A protein surface that mixes greasy side chains with charged ones poses a double problem: a binder must cover the hydrophobic groups while compensating any polar group that it strips of water. The site considered here, on a PaaI family thioesterase from a candidate division NC10 bacterium, is such a surface, built from strands and loops. All structures and binding outcomes described here are computed predictions, not measured results.

The target sequence is: MADDALRARLRRRLDDSPFWTFLGMELVEVAEGFARVRLTLRPELRNSFGIMHGGALGALVDSAGGLAVLSTGVDGPIPTVEYSLNFLAPVDAGAVTAEGRLLRRGRRIAVSEVTVTDEAGRLIAKGLVTNLIAEEPR

The starting design is a helical minibinder of 76 residues: GREEMEEKFEAAMDALIDIVQNSDLSDEELEDIYYDIADDFAEDLMEDDDVDDSDLIRMIIQLKQAFREALEERNR

This is the structural model for those sequences.
């Protein structure tokens, strides 16, 4: 199946990423222009106030946005040009899920929206990710 | 090369600032135009094998910073 092959390819690309592995991110689902990623809070991801570090949420947002681009068949490097996000609620336990959705796909610039929710469905963060598509897709 | 890249960057910057300053478009419409200009700029530069991706990313960021500044000035 094309989706199964895409998921397997993206999984291998992510498994070779030390930062992805270090944070403990999990690819839950991928489809055309969409990715769902989970991150479970661990003591190492807490800030000095005991809630999930904003940097961990930033990495989650960046990853989900980039995966939404890669899910369209882009196979080469997609360096992040910028991302922005708003932190809307703290995370003091459990897991959060980021859903990245492609908003704009030019030949060279892609923009994704990312929504992060906790296990109860509460909105934790919202962001935008801009990627450069450094090589033409196949 | 570098001189051609800088000329294309200046042209994209001038077009962007002119549209923001002189149009009656909404902020949302102007943002769409920014992405069209940035995408065309990136496409033009990537046709040149000598262009470094890091330089291109820096220039895209500079275009967006200029866009945001011009938009803030317009909306003041």
């Amino acid at each position: 199946m094309a989706d199964d092959a895409l998921r397997a390819r993206l999984r291998r690309r992510l498994d070779d990423s030390p930062f992805w592995t270090f944070l403990g991110m999990e690819l839950v689902e991928v489809a055309e222009g969409f990715a769902r990623v989970r991150l479970t809070l661990r003591p190492e991801l807490r800030n000095s106030f005991g809630i999930m570090h904003g940097g961990a949420l930033g990495a989650l947002v960046d990853s989900a946005g980039g995966l939404a681009v890669l899910s369209t068949g882009v196979d080469g490097p997609i360096p992040t040009v910028e991302y922005s996000l708003n932190f809307l609620a703290p995370v003091d336990a459990g897991a959060v899920t980021a859903e990245g959705r492609l908003l704009r796909r030019g030949r060279r610039i892609a923009v994704s929206e990312v929504t992060v929710t906790d296990e109860a469905g509460r909105l934790i963060a919202k962001g935008l990710v801009t990627n450069l598509i450094a090589e033409e897709p196949r | 090369g570098r001189e051609e890249m800088e000329e294309k960057f200046e042209a994209a910057m001038d077009a962007l600032i002119d549209i923001v300053q002189n149009s009656d478009l909404s902020d949302e419409e102007l943002e769409d135009i920014y992405y069209d200009i940035a995408d065309d700029f990136a496409e033009d530069l990537m046709e040149d094998d000598d262009v470094d991706d890091s330089d291109l990313i820096r220039m895209i960021i500079q275009l967006k910073q200029a866009f945001r500044e011009a938009l803030e000035e317009r909306n003041r």

The binder's second helix lies against target Arg104, Val111, Leu132, Ala134 and the stretch from Gly106 to Ile109. Its third helix reaches target Pro79, Val81 and Glu82, along with Ile109 and Leu132. Every residue named with a number above 76 belongs to the target, and the rest to the binder. Each step mutates the best design so far, called the incumbent, and is judged against it.

Step 1 changes glutamate 43 to glutamine in the second helix, where the glutamate forms salt bridges with target Arg107 and Arg108. Calculations indicate that the mutation is roughly neutral toward complex formation, and it is not kept. Gln43 still lies against both arginines and hydrogen bonds to Arg108, while binder Tyr35 gains contact with Ile109. A neutral polar group can apparently stand in for the charge.

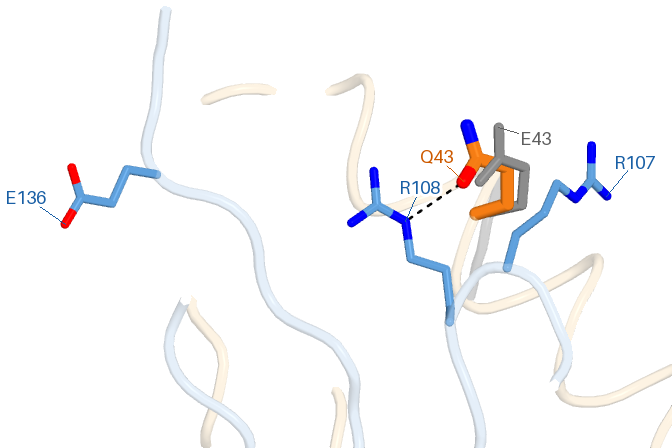
Glutamate 43 to glutamine, with the old side chain gray, the new one orange, and target Arg107, Arg108 and Glu136 blue. The close-ups each come from a single predicted structure, whose polar contacts are dashed; the discussion ignores those that don't recur across predictions.

Step 2 changes aspartate 36 to methionine, at a second-helix position that only grazes target Arg104. The variant's predicted affinity comes out about even with the incumbent's, so the incumbent stays. Met36 finds no lasting partner, and there was probably little to lose.

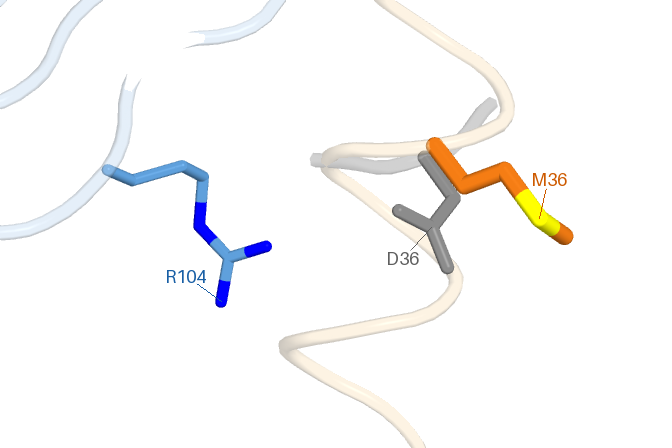
Aspartate 36 to methionine, beside target Arg104.

Step 3 combines glutamate 43 to aspartate, facing target Arg107 and Arg108, with isoleucine 60 to alanine in the third helix, where the isoleucine rests on Val81 and Ile109. Following these mutations, the target is expected to be bound worse than by the incumbent. Asp43 keeps the salt bridges, but Ala60 hardly reaches Val81, and several neighboring contacts shift. Lost hydrophobic bulk is a plausible cause, although the two effects cannot be separated.

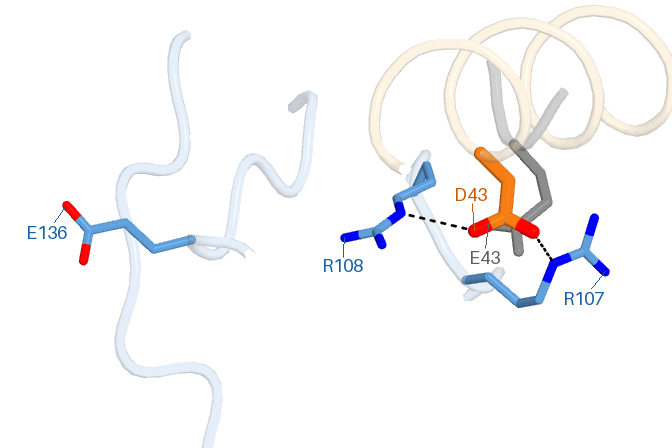
Glutamate 43 to aspartate, with target Arg107, Arg108 and Glu136.

Step 4 changes methionine 46 to tyrosine, where the second helix meets target Arg108, Leu132 and Ala134. The calculations show little effect on complex formation, and methionine stays. Tyr46 touches the same residues, suggesting that either large side chain can cover this patch.

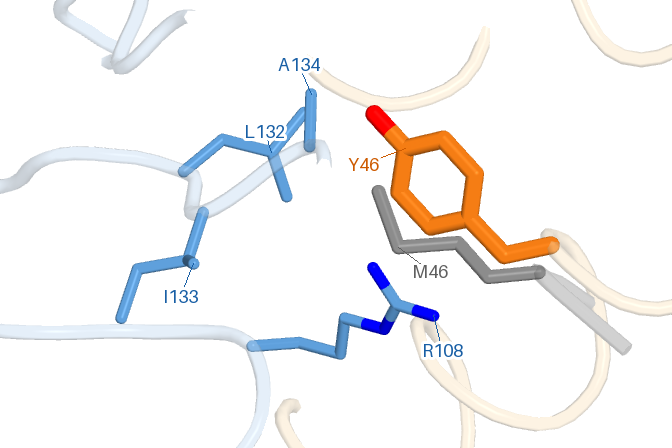
Methionine 46 to tyrosine, with target Arg108, Leu132, Ile133 and Ala134.

Step 5 changes aspartate 39 to histidine. This second-helix aspartate sits against target Gly106 and hydrogen bonds to the backbone of Arg107, Arg108 and Ile109. The variant's computed affinity falls far behind the incumbent's, and no reliable bound arrangement emerges. A compact carboxylate can accept hydrogen bonds from successive backbone NH groups, which a histidine ring probably cannot imitate.

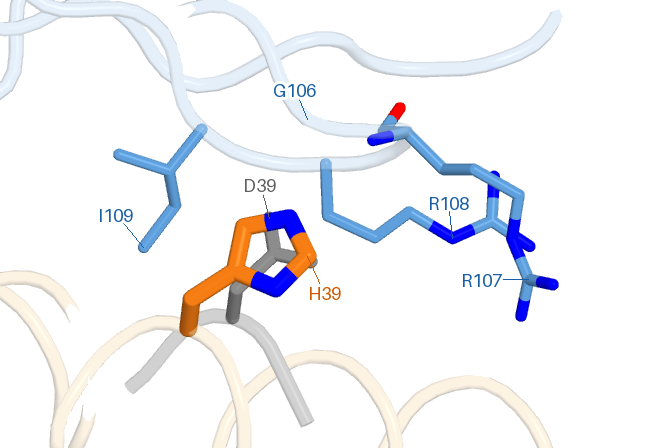
Aspartate 39 to histidine, with target Gly106 through Ile109.

Step 6 changes lysine 8 to alanine in the first helix, which here makes no persistent contact with the target. After this mutation, the target is predicted to be bound about as well as by the incumbent, which is retained. Ala8 is equally uninvolved, as suits a position outside the interface.

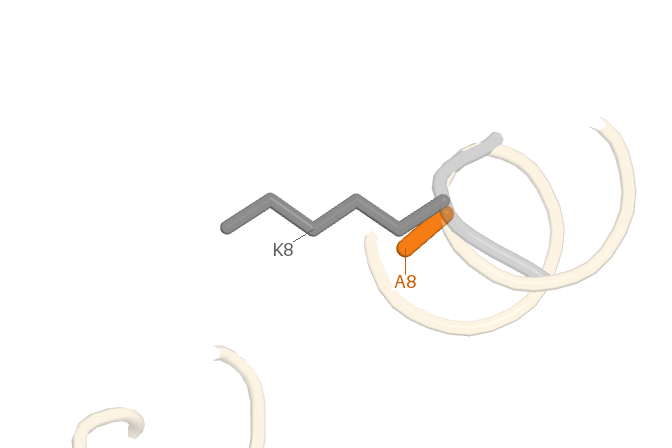
Lysine 8 to alanine, with no target residue near enough to draw.

Step 7 changes glutamate 43 to arginine, replacing the partner of target Arg107 and Arg108. Calculations indicate that this disfavors complex formation. Arg43 touches Arg107, bringing positive charges together, and no longer contacts Arg108. Since neutral glutamine is tolerated, repulsion is a likelier explanation than the missing salt bridges alone.

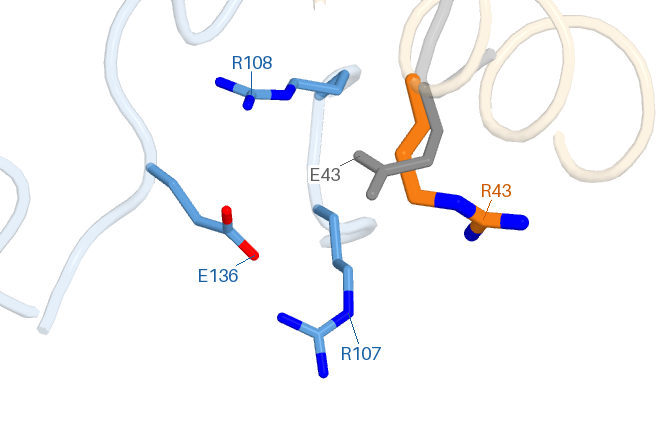
Glutamate 43 to arginine, with target Arg107, Arg108 and Glu136.

Step 8 pairs aspartate 32 to threonine with aspartate 39 to phenylalanine. Both lie in the second helix, where Asp32 brushes target Arg104 and Asp39 holds the backbone from Arg107 to Ile109. In predicted affinity, the variant comes out far behind the incumbent, and it cannot be placed on the target with confidence. Phenylalanine cannot supply the backbone hydrogen bonds, making it the likelier culprit, though threonine may contribute.

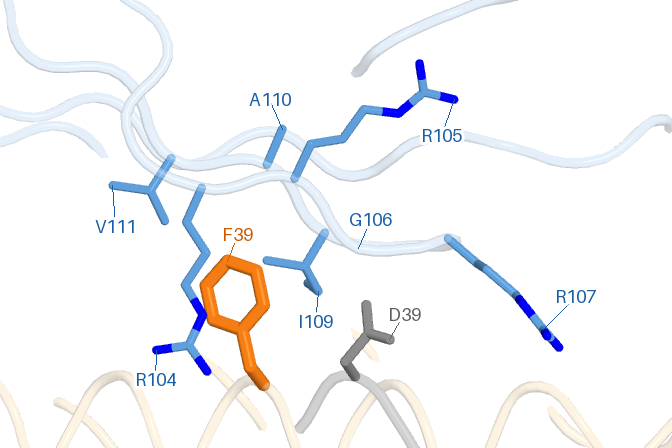
Aspartate 39 to phenylalanine, with target residues including Arg104, Gly106, Arg107 and Ile109.

Step 9 changes aspartate 39 to tyrosine, against the same stretch of target backbone. With this mutation, the target is expected to be bound far worse than by the incumbent. The model settles on no dependable complex. Tyrosine can hydrogen bond, but a hydroxyl at the end of a bulky ring is presumably no substitute for a short carboxylate.

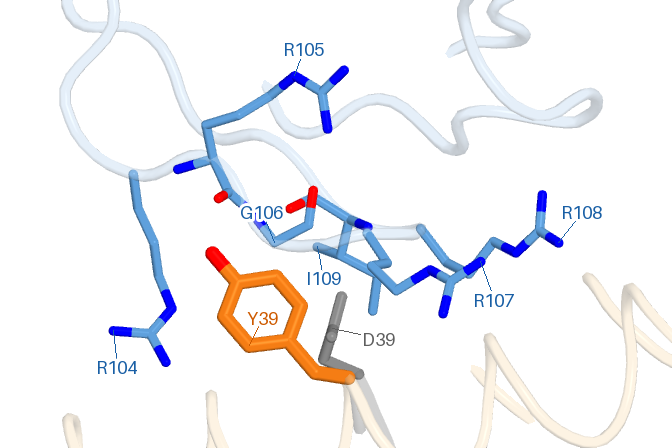
Aspartate 39 to tyrosine, laid onto the earlier design's pose, with target Arg104 through Ile109.

Step 10 combines glutamate 43 to aspartate with isoleucine 61 to leucine. Glu43 pairs with target Arg107 and Arg108, while Ile61, in the third helix, touches Val81. Calculations indicate that the combination favors complex formation, and it becomes the incumbent. Asp43 preserves the salt bridges, and Leu61 reaches Glu82 as well as Val81. Elsewhere, binder Asp53 gains contact with Leu132 and Ile60 leaves Val81. Leucine branches farther from the backbone and may fit better, but this step alone cannot assign the credit.

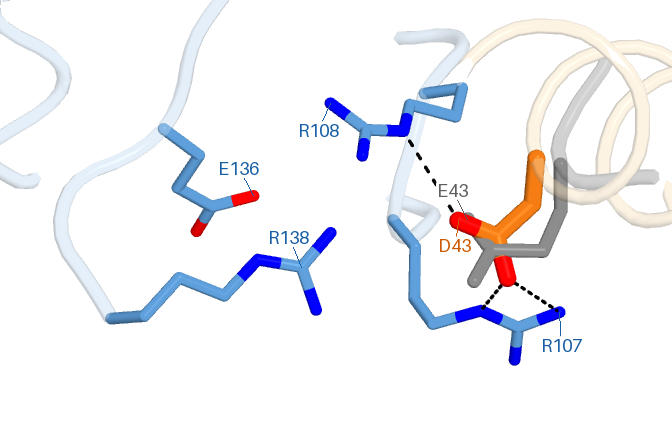
Glutamate 43 to aspartate, with target Arg107, Arg108, Glu136 and Arg138.

Step 11 changes aspartate 49 to proline in the loop between the second and third helices, where the aspartate has no regular target partner. The variant's modelled affinity comes out ahead of the incumbent's, and the mutation is carried forward. Pro49 also stays clear of the target, and binder Asp40 loses a salt bridge to Arg107. The contacts do not explain the gain, though proline may stiffen the loop.

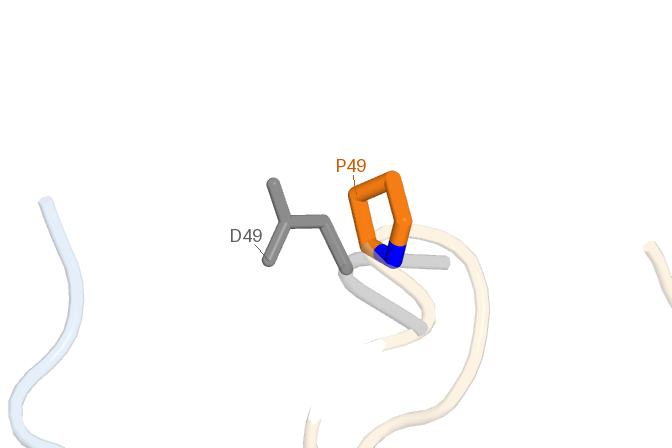
Aspartate 49 to proline, with no target residue close enough to show.

Step 12 makes two second-helix mutations, aspartate 39 to tyrosine and alanine 42 to aspartate. Asp39 nestles against target Gly106 through Ile109, and Ala42 touches Arg108. Following the pair, the target is predicted to be bound far worse than by the incumbent, with no trustworthy bound structure. A new carboxylate one helical turn away apparently cannot make up for the one removed, and its own effect is unknown.

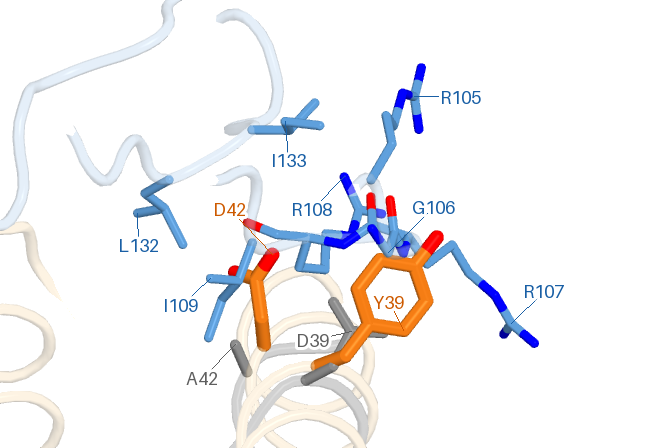
Aspartate 39 to tyrosine and alanine 42 to aspartate, laid onto the earlier design's pose, with target Arg105 through Ile109, Leu132 and Ile133.

Step 13 changes aspartate 52 to glutamate, at another loop position without sustained target contact. By calculation, the mutation favors complex formation, and it joins the incumbent. Glu52 does not engage the target either. The only new interface feature brings binder Glu47 near the like-charged target Glu135, so the contacts leave this improvement unexplained.

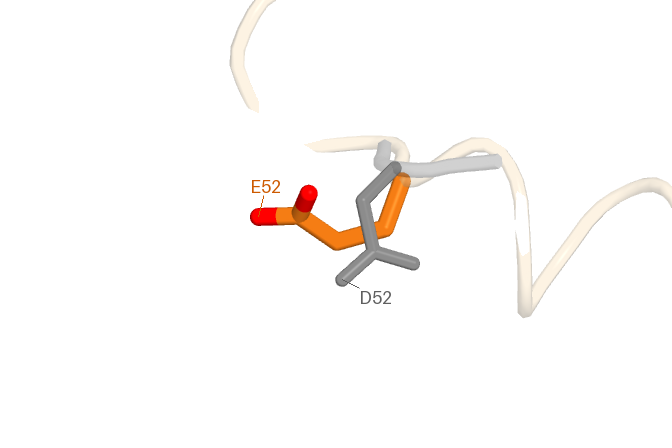
Aspartate 52 to glutamate, with no target residue in drawing range.

Step 14 returns leucine 61 to isoleucine, where the leucine lies across target Val81 and Glu82. Set against the incumbent, the variant's predicted affinity comes out behind, so leucine stays. Ile61 touches only Val81. This reversal isolates one mutation of step 10 and indicates that leucine itself helps, probably through its reach toward Glu82.

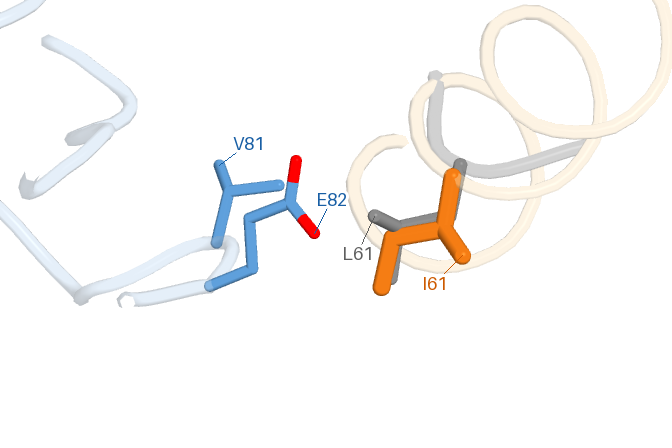
Leucine 61 to isoleucine, with target Val81 and Glu82.

Step 15 changes aspartate 39 to glycine, at the contact with target Gly106 through Ile109. After this mutation, the target is expected to be bound far worse than by the incumbent. Gly39 only skims Arg108 and Ile109, and the backbone hydrogen bonds vanish. Glycine cannot crowd the site, so bulk alone is unlikely to explain the losses at this position.

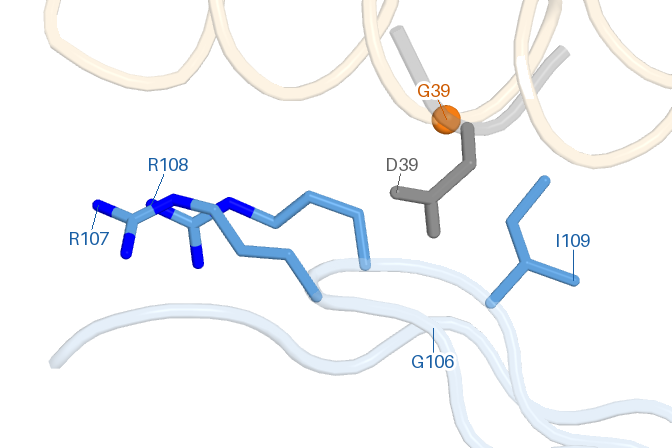
Aspartate 39 to glycine, with target Gly106 through Ile109.

Step 16 changes tyrosine 35 to lysine in the second helix, where the ring covers target Arg104, Ile109 and Val111. Calculations indicate that this strongly disfavors complex formation, and the binder's placement becomes uncertain. Lysine probably covers the hydrophobic residues poorly while bringing a positive charge toward Arg104.

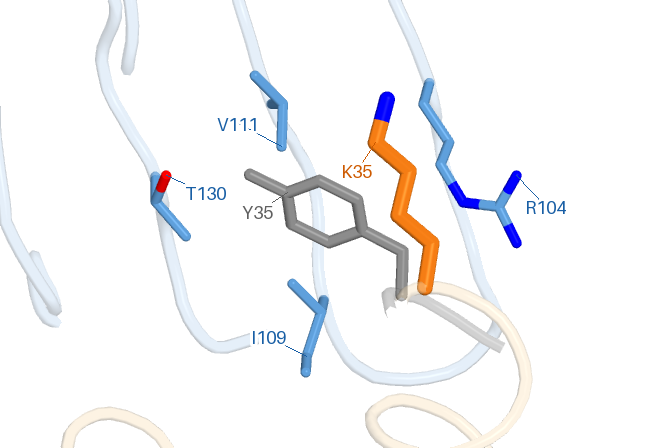
Tyrosine 35 to lysine, with target Arg104, Ile109, Val111 and Thr130.

Step 17 combines glutamate 47 to lysine with isoleucine 57 to tyrosine. The loop residue Glu47 lies near target Glu135, and Ile57, in the third helix, rests on Pro79, Val81 and Leu132. The variant's computed affinity comes out far behind the incumbent's. Lys47 removes the like-charge pairing but merely grazes Arg108, and Tyr57 loses Pro79. Other contacts rearrange, with binder Asp53 leaving Leu132 and Ala42 moving from Arg108 to Ile109. The large ring may unsettle the packing, but neither mutation is tested alone.

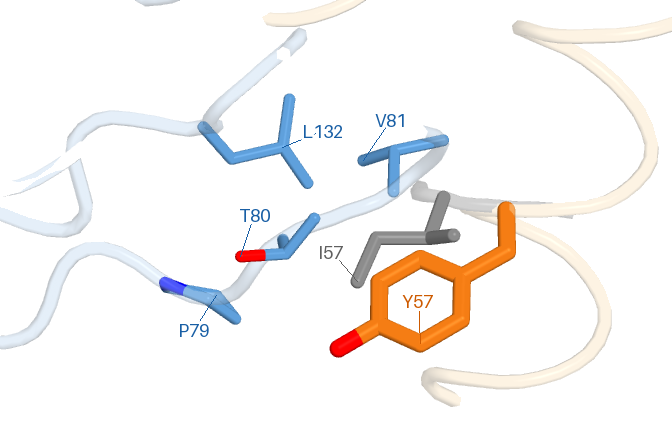
Isoleucine 57 to tyrosine, with target Pro79, Thr80, Val81 and Leu132.

Step 18 changes aspartate 39 to serine, where the carboxylate bonds to the target backbone from Arg107 to Ile109. Following this mutation, the target is predicted to be bound far worse than by the incumbent. Ser39 still hydrogen bonds to the backbone of Arg107 and Arg108, but loses Ile109 and the close packing on the loop. A neutral hydroxyl seems to do only part of the carboxylate's work.

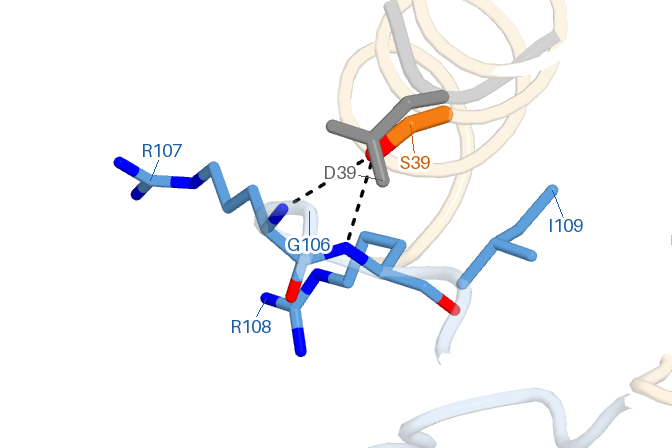
Aspartate 39 to serine, with target Gly106 through Ile109.

The best design overall is the incumbent from step 13, which is predicted to bind far better than the start, through a confidently modelled interface. It carries glutamate 43 to aspartate, aspartate 49 to proline, aspartate 52 to glutamate and isoleucine 61 to leucine.

Its sequence is: GREEMEEKFEAAMDALIDIVQNSDLSDEELEDIYYDIADDFADDLMEDPDVEDSDLIRMILQLKQAFREALEERNR

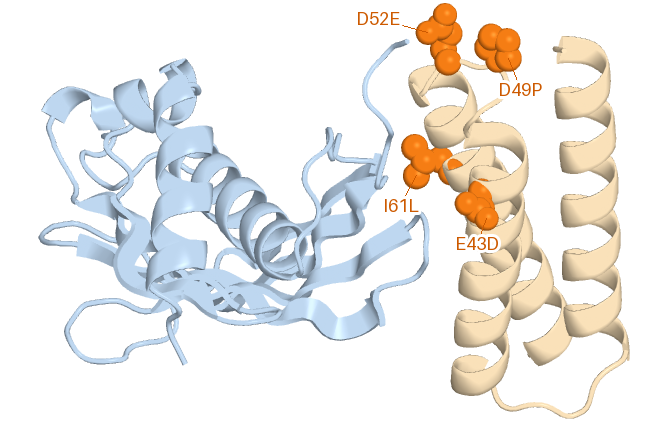
The whole final complex, with the target pale blue, the binder pale orange, and side chains that differ from the start as orange spheres.

Above all, the predictions favor aspartate at binder position 39, hydrogen bonded to the target backbone from Arg107 to Ile109. Every replacement tried, large or small, brings a large computed loss. They also favor tyrosine over lysine at 35, where the ring covers target Ile109 and Val111. Position 43 suits an acidic or neutral polar side chain facing Arg107 and Arg108, and 46 accepts methionine or tyrosine. In the final model, binder Asp32 and Asp36 pair with Arg104, and Lys64 with Glu82, although no step shows these salt bridges to be necessary.

Along the third helix, the predictions favor aliphatic side chains: leucine at 61 and, on the weaker evidence of paired mutations, isoleucine at 57 and 60. They also prefer Pro49 and Glu52 in the connecting loop, for reasons the contacts do not reveal. They argue against replacing Asp39, against positive charge at 35 or 43 beside the target's arginines and, more tentatively, against shrinking Ile60 or enlarging Ile57.